Designing a minibinder for a bacterial translational machinery protein

The surface that the binder covers on this target, a bacterial protein of the translational machinery, is mostly loops, bordered by stretches of helix and strand. Charged side chains lie among glycines, prolines and a few hydrophobic residues. Every structure and binding outcome here is computed by a model, and none is measured.

The target sequence, possibly one domain of the protein, is: MRTNVGLWIDHRKAIVVAVTEKGEEIKEIISEVEKQPRRSGDSPLKGTYESHQVPADDSLQRTFTGELNVYYDAVIAYIRDAESILIFGPGEAKEELKERLEKNNLGSRVVGIEIVDKMTNNQISAKTRQYFAKSR

The starting binder, a helical protein of 94 residues, is: GEARRLRRIIRRLIALFSAQERRYLQRRLDRLAQRGNMERIIDFGEDLIQRLEYIEEEYEDYEYDEEFRRFRRRFRSARREFRRFRREWLRRNQ

Predicted complex (target, then binder):
């Protein structure tokens, strides 16, 4: 069975549309990364964050990157068997996912990468169907 | 030129984050600017906006607080400038 995938992705979630000869399936995969951008004891509104002696930016960067990689690996596990993958999204996640796919020897499966704004599930589904209908 | 204008807009967005986050985000902006890829910098700016929208939402109960209202005005102004730049750039380059 041949599966073509279109997916909309940002750092908060991925909406995956899998199209096969049997029909279409849609899956939402949620990132844990943006759940808790917390500041202990202070508000971003005052700009006085330094009283809390937070570890160096590199520590926060490593935590953020690690959580994103868990998220990207979950997306990849879901789409690993797809023959063709179209990636689209408004920010950096689309390129970061593509780079992770390349590290997993799946880079050749990516047939396109596109900048788009927020989309509804119906719009994501329609874009996926239209893209793969044109490639016949 | 366009790269300098985009970087200025991104710095307006970065200024709205905590001191710790600002240092990290500025280093990321500097690395992206060294590579010269406008699309990557634009994508970075969109991610900053989404994070700031989350922060705005988190502090919605502070709507009468003067610091929050100042944050919201500054954010919405910077977001408007960025969105205009992004729309114009994409129209010319896609």
């Amino acid at each position: 069975m041949r599966t073509n995938v279109g997916l909309w992705i940002d750092h908060r979630k991925a909406i995956v549309v899998a199209v096969t000869e049997k029909g279409e399936e849609i899956k939402e995969i949620i990132s844990e990364v943006e759940k808790q951008p917390r500041r202990s004891g202070d508000s971003p509104l005052k700009g006085t964050y330094e009283s809390h002696q937070v570890p160096a930016d590199d520590s926060l960067q490593r935590t953020f990157t690690g959580e994103l990689n868990v998220y990207y690996d979950a997306v990849i596990a879901y789409i690993r068997d797809a023959e063709s993958i179209l990636i689209f999204g408004p920010g950096e996640a689309k390129e970061e996912l593509k780079e992770r796919l390349e590290k997993n020897n799946l880079g050749s499966r990516v047939v396109g990468i596109e900048i788009v704004d927020k989309m509804t599930n119906n719009q994501i589904s329609a874009k996926t169907r239209q893209y793969f209908a044109k490639s016949r | 030129g366009e790269a300098r204008r985009l970087r200025r807009i991104i710095r307006r967005l970065i200024a709205l984050f905590s001191a710790q986050e600002r240092r990290y985000l500025q280093r990321r902006l500097d690395r992206l600017a060294q590579r010269g890829n406008m699309e990557r910098i634009i994508d970075f700016g969109e991610d900053l906006i989404q994070r700031l929208e989350y922060i705005e939402e988190e502090y919605e109960d502070y709507e009468y607080d003067e610091e929050f209202r100042r944050f919201r005005r500054r954010f919405r102004s910077a977001r408007r400038e960025f969105r205009r730049f992004r729309r114009e750039w994409l129209r010319r380059n896609q």

The binder's third helix lies along the target's Pro90, Gly91 and Glu92, with its second and fourth helices also reaching the surface. Each round mutates the best design so far and is compared with it. Mutations always refer to the binder.

Round 1 makes F44Y in the third helix and E67A in the fourth, and the model finds binding about as likely as before. Tyr44 rests on the target's Glu92 just as phenylalanine does, with no evident use for its hydroxyl. Ala67 only grazes the target's Leu45, against which the longer glutamate packs. The starting design stays.

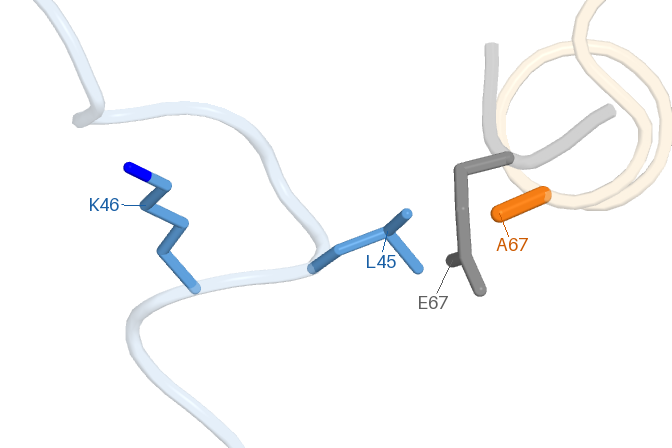
E67A beside the target's Leu45 and Lys46, with the old side chain gray, the new one orange and target residues blue. Throughout, dashed lines are the polar contacts of just the one model drawn; the text counts only contacts that most of the models share.

Round 2 pairs F44Y with Y59N, both in the third helix, and the predicted chance of binding hardly moves. Tyr44 again lies on the target's Glu92. The smaller Asn59 keeps the target's Pro44 but lets go of Ser43, while a shifted pose gives the binder's Arg28 a salt bridge to the target's Glu96. Loss and gain may cancel, and neither mutation is kept.

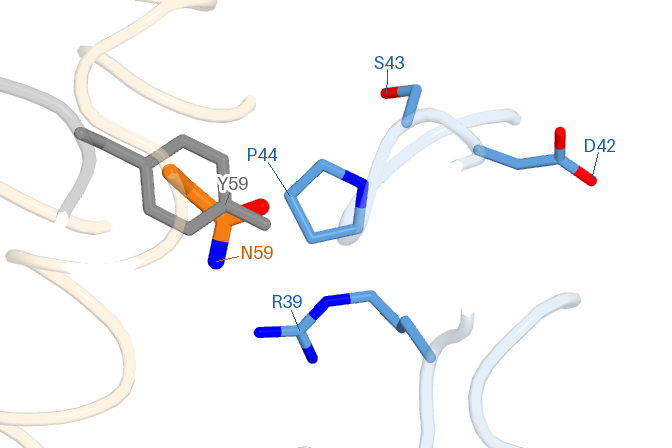
Y59N with the target's Arg39, Asp42, Ser43 and Pro44.

Round 3 brings L16A in the first helix and F68D in the fourth, making the binder more likely to bind, by the model. Ala16 just brushes the target's Leu45. Position 68 trades phenylalanine's packing on Leu45 for an aspartate hydrogen bond to the target's Ser43. The pose shifts, and the binder's Tyr62 and Tyr64 settle onto the same target loop. A polar residue may suit this exposed loop, though the two mutations share the credit. Both are carried forward.

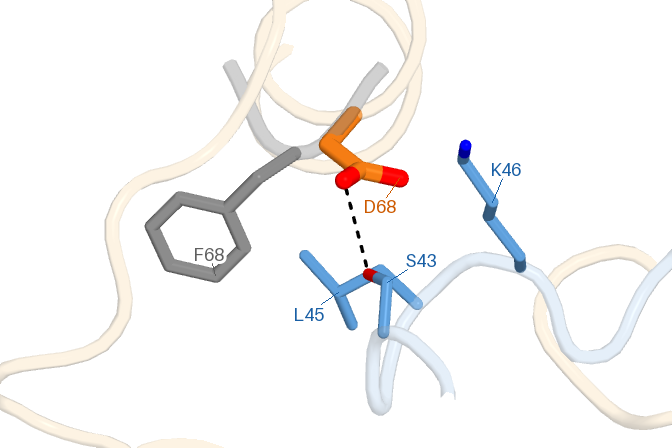
F68D near the target's Ser43, Leu45 and Lys46, with the old binder laid onto the new pose.

In round 4, the loop mutation Y62S leaves the modelled likelihood of binding essentially unchanged. Tyr62 packs on the target's Ser43 and Pro44 and hydrogen-bonds to the Ser43 backbone, whereas serine holds no lasting contact. Those interactions seem dispensable, or are offset as the binder's Glu46 moves against the target's Gly91. Tyr62 stays.

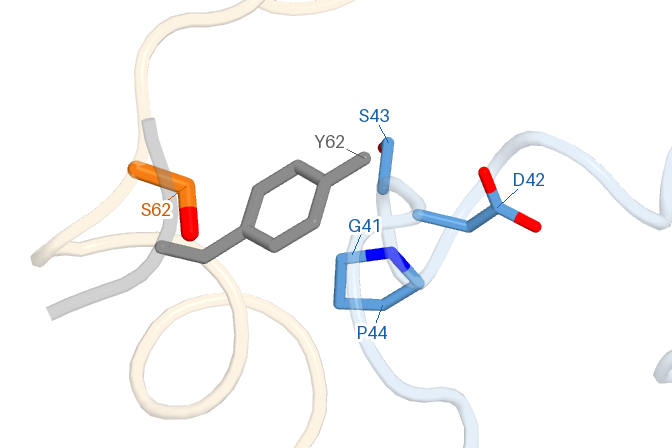
Y62S with the target's loop from Gly41 to Pro44.

Round 5 tries E67A and D68F, and the model rates the result less likely to bind. Both new side chains merely skim the target's Tyr49. The hydrogen bond from position 68 to the target's Ser43 disappears, as does the salt bridge from the binder's Asp65 to the target's Lys46. Since E67A appears harmless in round 1, the returning phenylalanine is the likelier cause. Both are dropped.

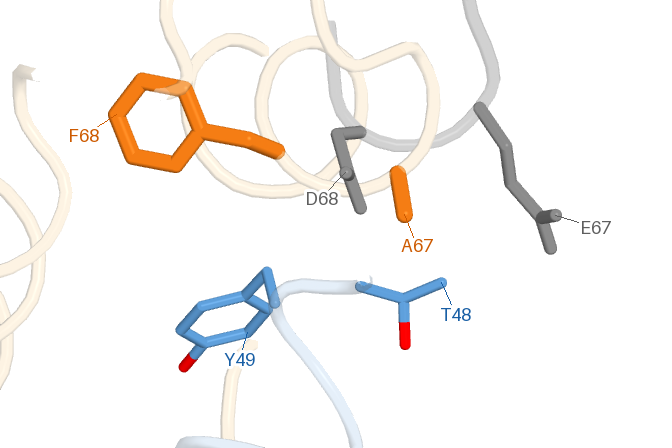
D68F and E67A near the target's Thr48 and Tyr49, with the old binder laid onto the new pose.

Round 6 makes E46Y in the third helix, and by the model the binder becomes far more likely to bind. Glutamate packs on the target's Pro90 alone, while tyrosine covers Gly91 too. Flat aromatic rings sit well on proline and on the backbone that glycine leaves exposed, and the swap also removes a negative charge near an acidic patch. Elsewhere, the binder's Gln50, Tyr54 and Tyr59 gain contacts. This single mutation accounts for the improvement and joins the best design so far.

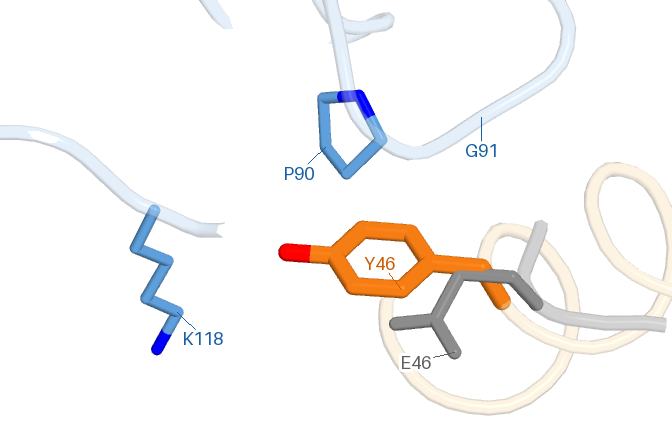
E46Y with the target's Pro90, Gly91 and Lys118.

Round 7 combines E53K and D61E in the third helix with R86K in the fourth, and binding becomes more likely in the model. Positions 53 and 61 have no stable target contact before or after. Lys86 keeps arginine's salt bridge to the target's Asp117 and hydrogen bond to the Val116 backbone, and adds packing on Asp117 and a bond to the Pro90 backbone. In the shifted pose, the binder's Tyr46 hydrogen-bonds to the target's Asp10, and its Ile42 meets the target's Ile115. Lysine's compact tip may fit better here, but this round cannot isolate it. All three are kept.

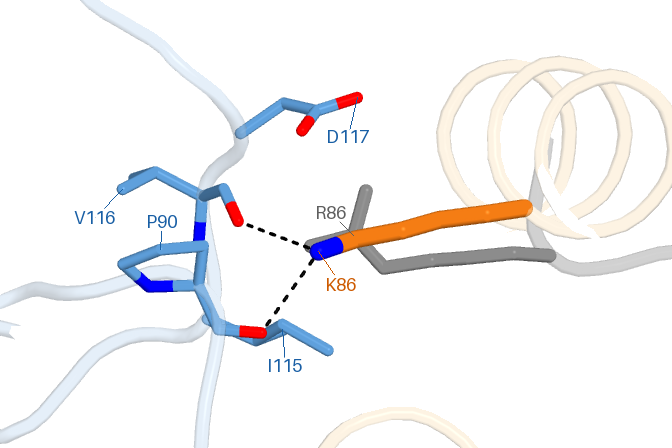
R86K with the target's Pro90, Ile115, Val116 and Asp117.

With D47S in the third helix, round 8 gives a design far less likely to bind, according to the model. Asp47 packs on the target's His11 and Glu92 and hydrogen-bonds to the Glu92 backbone. Serine keeps the Glu92 contacts and removes a clash of like charges, yet loses His11, and the pose moves. Aspartate's reach and its stronger acceptance of hydrogen bonds probably outweigh the repulsion. Asp47 stays.

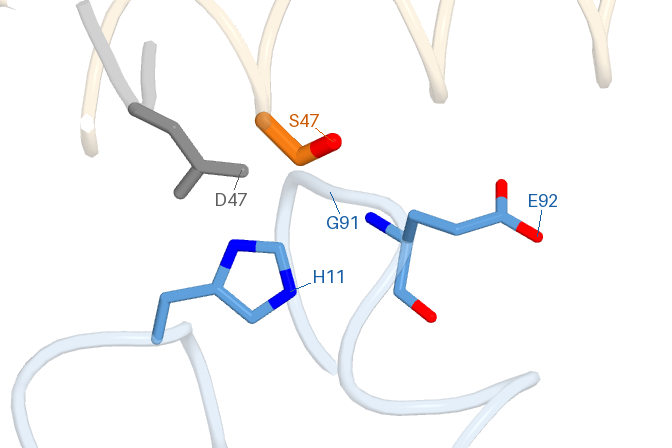
D47S with the target's His11, Gly91 and Glu92.

Round 9 applies E67A, D68F and K86R, and the predicted likelihood of binding falls steeply. Ala67 hardly reaches the target, while Phe68 packs on its Leu45. Arg86 retains the backbone bonds and salt bridge but no longer packs on the target's Asp117, and the binder's Ile42 and Tyr46 lose the target's Ile115 and Asp10, respectively. The first two mutations already hurt in round 5, so arginine cannot take all the blame. None is kept.

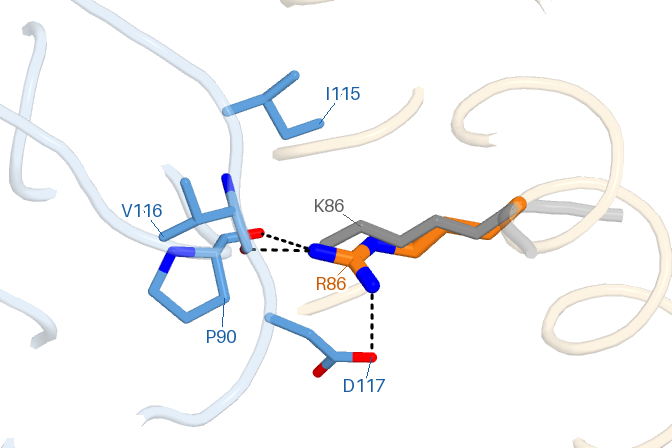
K86R with the target's Pro90, Ile115, Val116 and Asp117.

Round 10 introduces D43S and E58A in the third helix, along with E67D, and the model judges the binder much less likely to bind. Ser43 of the binder replaces aspartate's salt bridge to the target's Lys94 with a hydrogen bond. Ala58 loses glutamate's packing on the target's Arg38, and position 67 remains out of contact. The binder's Arg40 also loses its salt bridge to the target's Glu95. Any of these losses could contribute, and the variant is set aside.

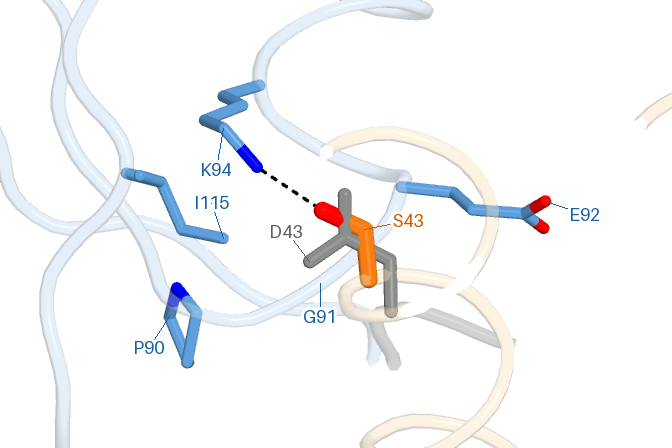
D43S with the target's Pro90, Gly91, Glu92, Lys94 and Ile115.

Round 11 makes A19P in the second helix, with F44H and Y54I in the third, and the model sees binding as about equally likely. Position 19 stays clear of the target. His44 hydrogen-bonds to the target's Glu92 instead of packing on it, and Ile54 gives up tyrosine's faint contacts around the target's Glu34. These positions look tolerant, but nothing is carried forward.

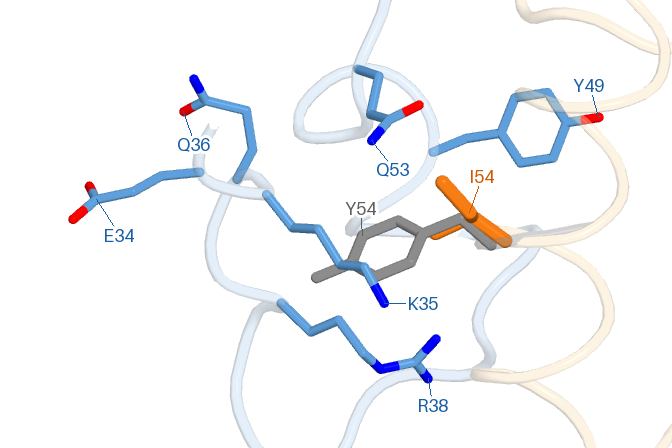
Y54I with the target's Glu34, Lys35, Gln36, Arg38 and Tyr49.

Round 12 tests S18P in a loop and Q20E in the second helix, with no real change in the predicted chance of binding. Pro18 grazes the target's Pro44 where serine grazes Glu50. Glu20 loosens glutamine's packing on the target's Asp57, as might be expected of two acids, at no apparent cost. Neither is adopted.

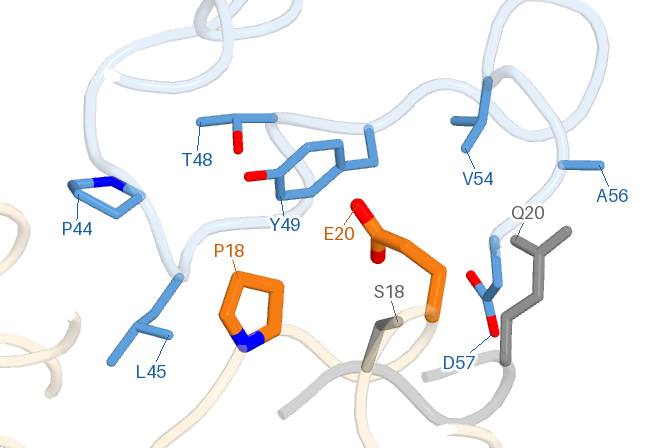
Q20E and S18P with the target's Pro44, Leu45, Ala56 and Asp57.

Round 13 changes the second helix by E21Q and R23E and the third by Y54H, leaving a design about as likely to bind in the model. Gln21 now packs on the target's Asp57, while the binder's Gln20 and new Glu23 leave it. His54, like tyrosine, touches the target only lightly. These peripheral contacts seem interchangeable, and the best design so far stands.

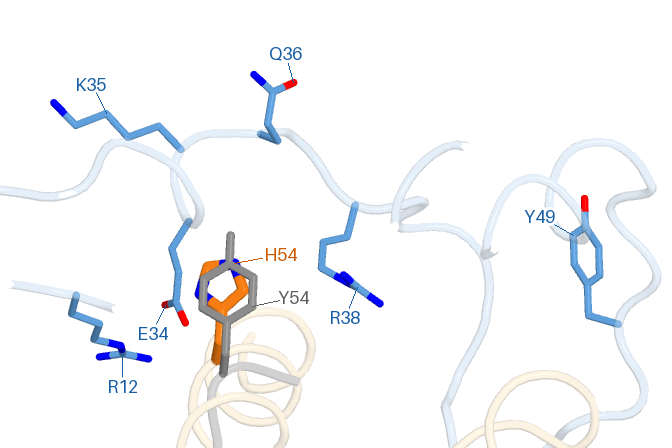
Y54H with the target's Arg12, Glu34, Lys35, Gln36 and Arg38.

In round 14, S18P alone makes binding neither more nor less likely, by the model. Proline packs on the target's Leu45, a closer contact than serine makes, while the binder's Gln20 slips off the target's Asp57. The trade brings no evident benefit, so Ser18 stays.

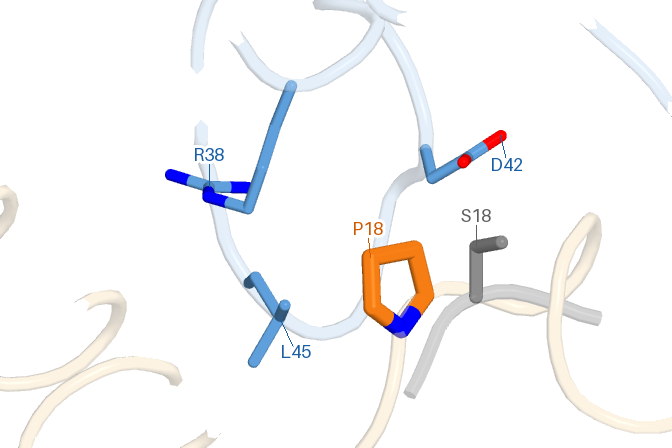
S18P near the target's Arg38, Asp42 and Leu45, with the old binder laid onto the new pose.

Round 15 makes D43V, E58Y and D68L, and the modelled binder is far less likely to bind. Val43 reaches the target's Ile115 but can offer its Lys94 neither a charge nor a hydrogen bond. Tyr58 leaves the target's Arg38 for Arg39, Pro55 and Leu60, and Leu68 makes no lasting contact. The binder's Gln20, Tyr24 and Arg40 lose packing as the pose shifts. The new hydrophobic contacts apparently fail to repay these losses, and all three mutations are dropped.

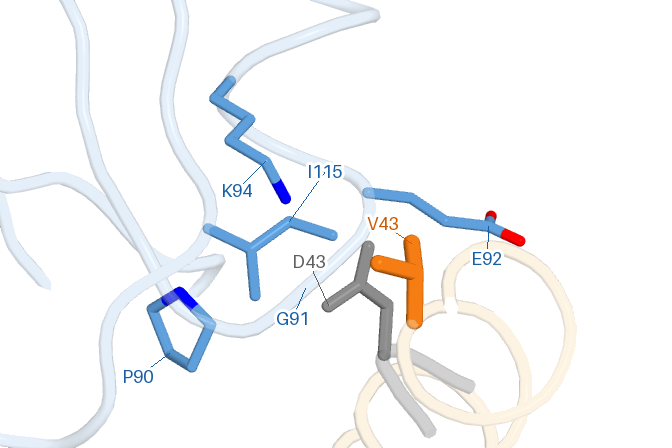
D43V with the target's Pro90, Gly91, Glu92, Lys94 and Ile115.

Round 16 brings L32K in the second helix, D47Y in the third and F71W in the fourth, and predicted binding becomes much less likely. The model cannot place this binder with confidence, so its contacts are unknown. Beforehand, Leu32 only brushes the target's Glu92 and Phe71 has no stable contact. A bulky tyrosine in aspartate's place by the target's His11 and Glu92 is thus the natural suspect, though unproven. None is kept.

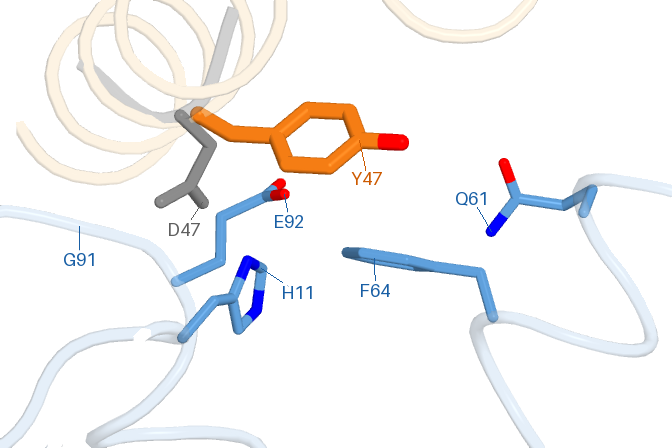
D47Y with the target's His11, Gly91 and Glu92, the variant laid onto the earlier design's pose.

Round 17 pairs Q50E in the third helix with K86R, and the binder is less likely to bind, by the model. Position 50 exchanges a light touch on the target's Glu34 for one on Lys118. As in round 9, Arg86 does not pack on the target's Asp117, and the binder's Ile42 and Tyr46 lose Ile115 and Asp10 on the target. The repetition points toward lysine as the better fit, although Q50E may contribute. Both are dropped.

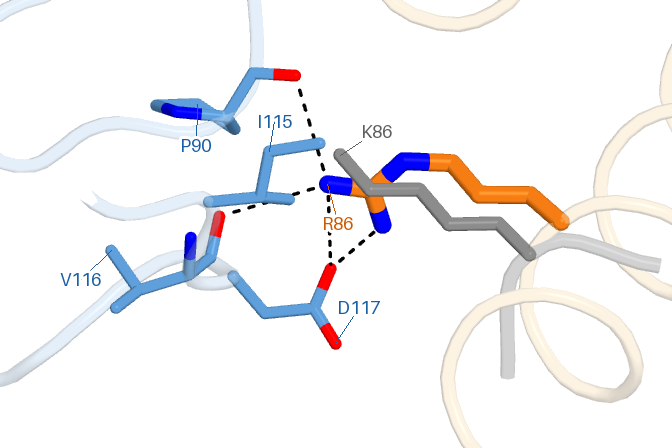
K86R with the target's Pro90, Ile115, Val116 and Asp117.

Round 18 combines D43S, Y54I and E67A, and the model's likelihood of binding stays about level. The binder's Ser43 again hydrogen-bonds to the target's Lys94, Ile54 packs on the target's Glu34, and Ala67 is out of contact. Serine can therefore stand in for aspartate here, which suggests that the fall in round 10 owes more to E58A, E67D or the combination. The variant is not adopted.

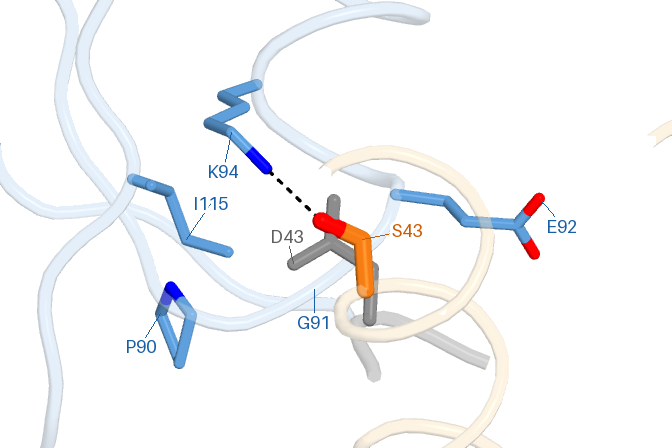
D43S with the target's Pro90, Gly91, Glu92, Lys94 and Ile115.

The best design overall comes from round 7 and carries L16A, E46Y, E53K, D61E, F68D and R86K. By the model, it is far more likely to bind than the starting design, and its interface is predicted with confidence.

Its sequence is: GEARRLRRIIRRLIAAFSAQERRYLQRRLDRLAQRGNMERIIDFGYDLIQRLKYIEEEYEEYEYDEEDRRFRRRFRSARREFRRFKREWLRRNQ

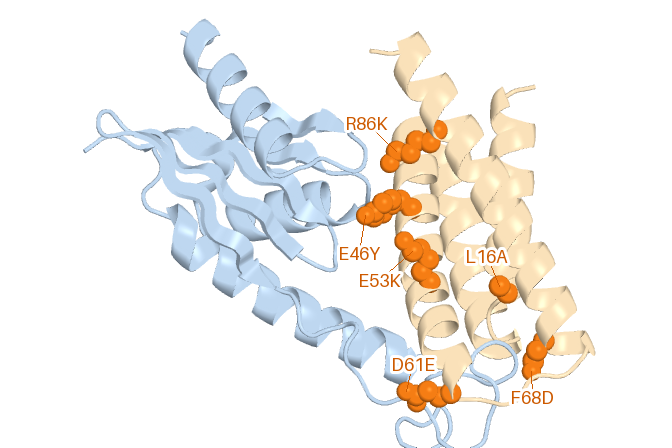
The final complex, with the target pale blue, the binder pale orange and side chains that differ from the start as orange spheres.

The predictions favor a binder centred on the target's Pro90, Gly91 and Glu92. The clearest preferences, each isolated by a single mutation, are tyrosine at binder position 46, covering the target's Pro90 and Gly91, and aspartate at 47, lying by the target's His11 and bonding to its Glu92 backbone. From combined mutations, the predictions also favor lysine at 86, facing the target's Asp117 and nearby backbone, and a small polar partner at 43 for the target's Lys94. Glutamate at 58 and aspartate at 68 seem worth keeping, although the latter has no stable contact in the final pose. The binder's Ile42, Trp89 and Leu90 pack on the target's Ile115, and its Arg28 and Arg40 pair with the target's Glu92 and Glu95, but these roles go untested.

Binder positions 18 to 21, 23, 44, 54 and 62 tolerate the substitutions tried. The predictions argue against shrinking Asp47 to serine and, less directly, against a bulky ring at 47, arginine at 86, or hydrophobic residues at 43 and 68.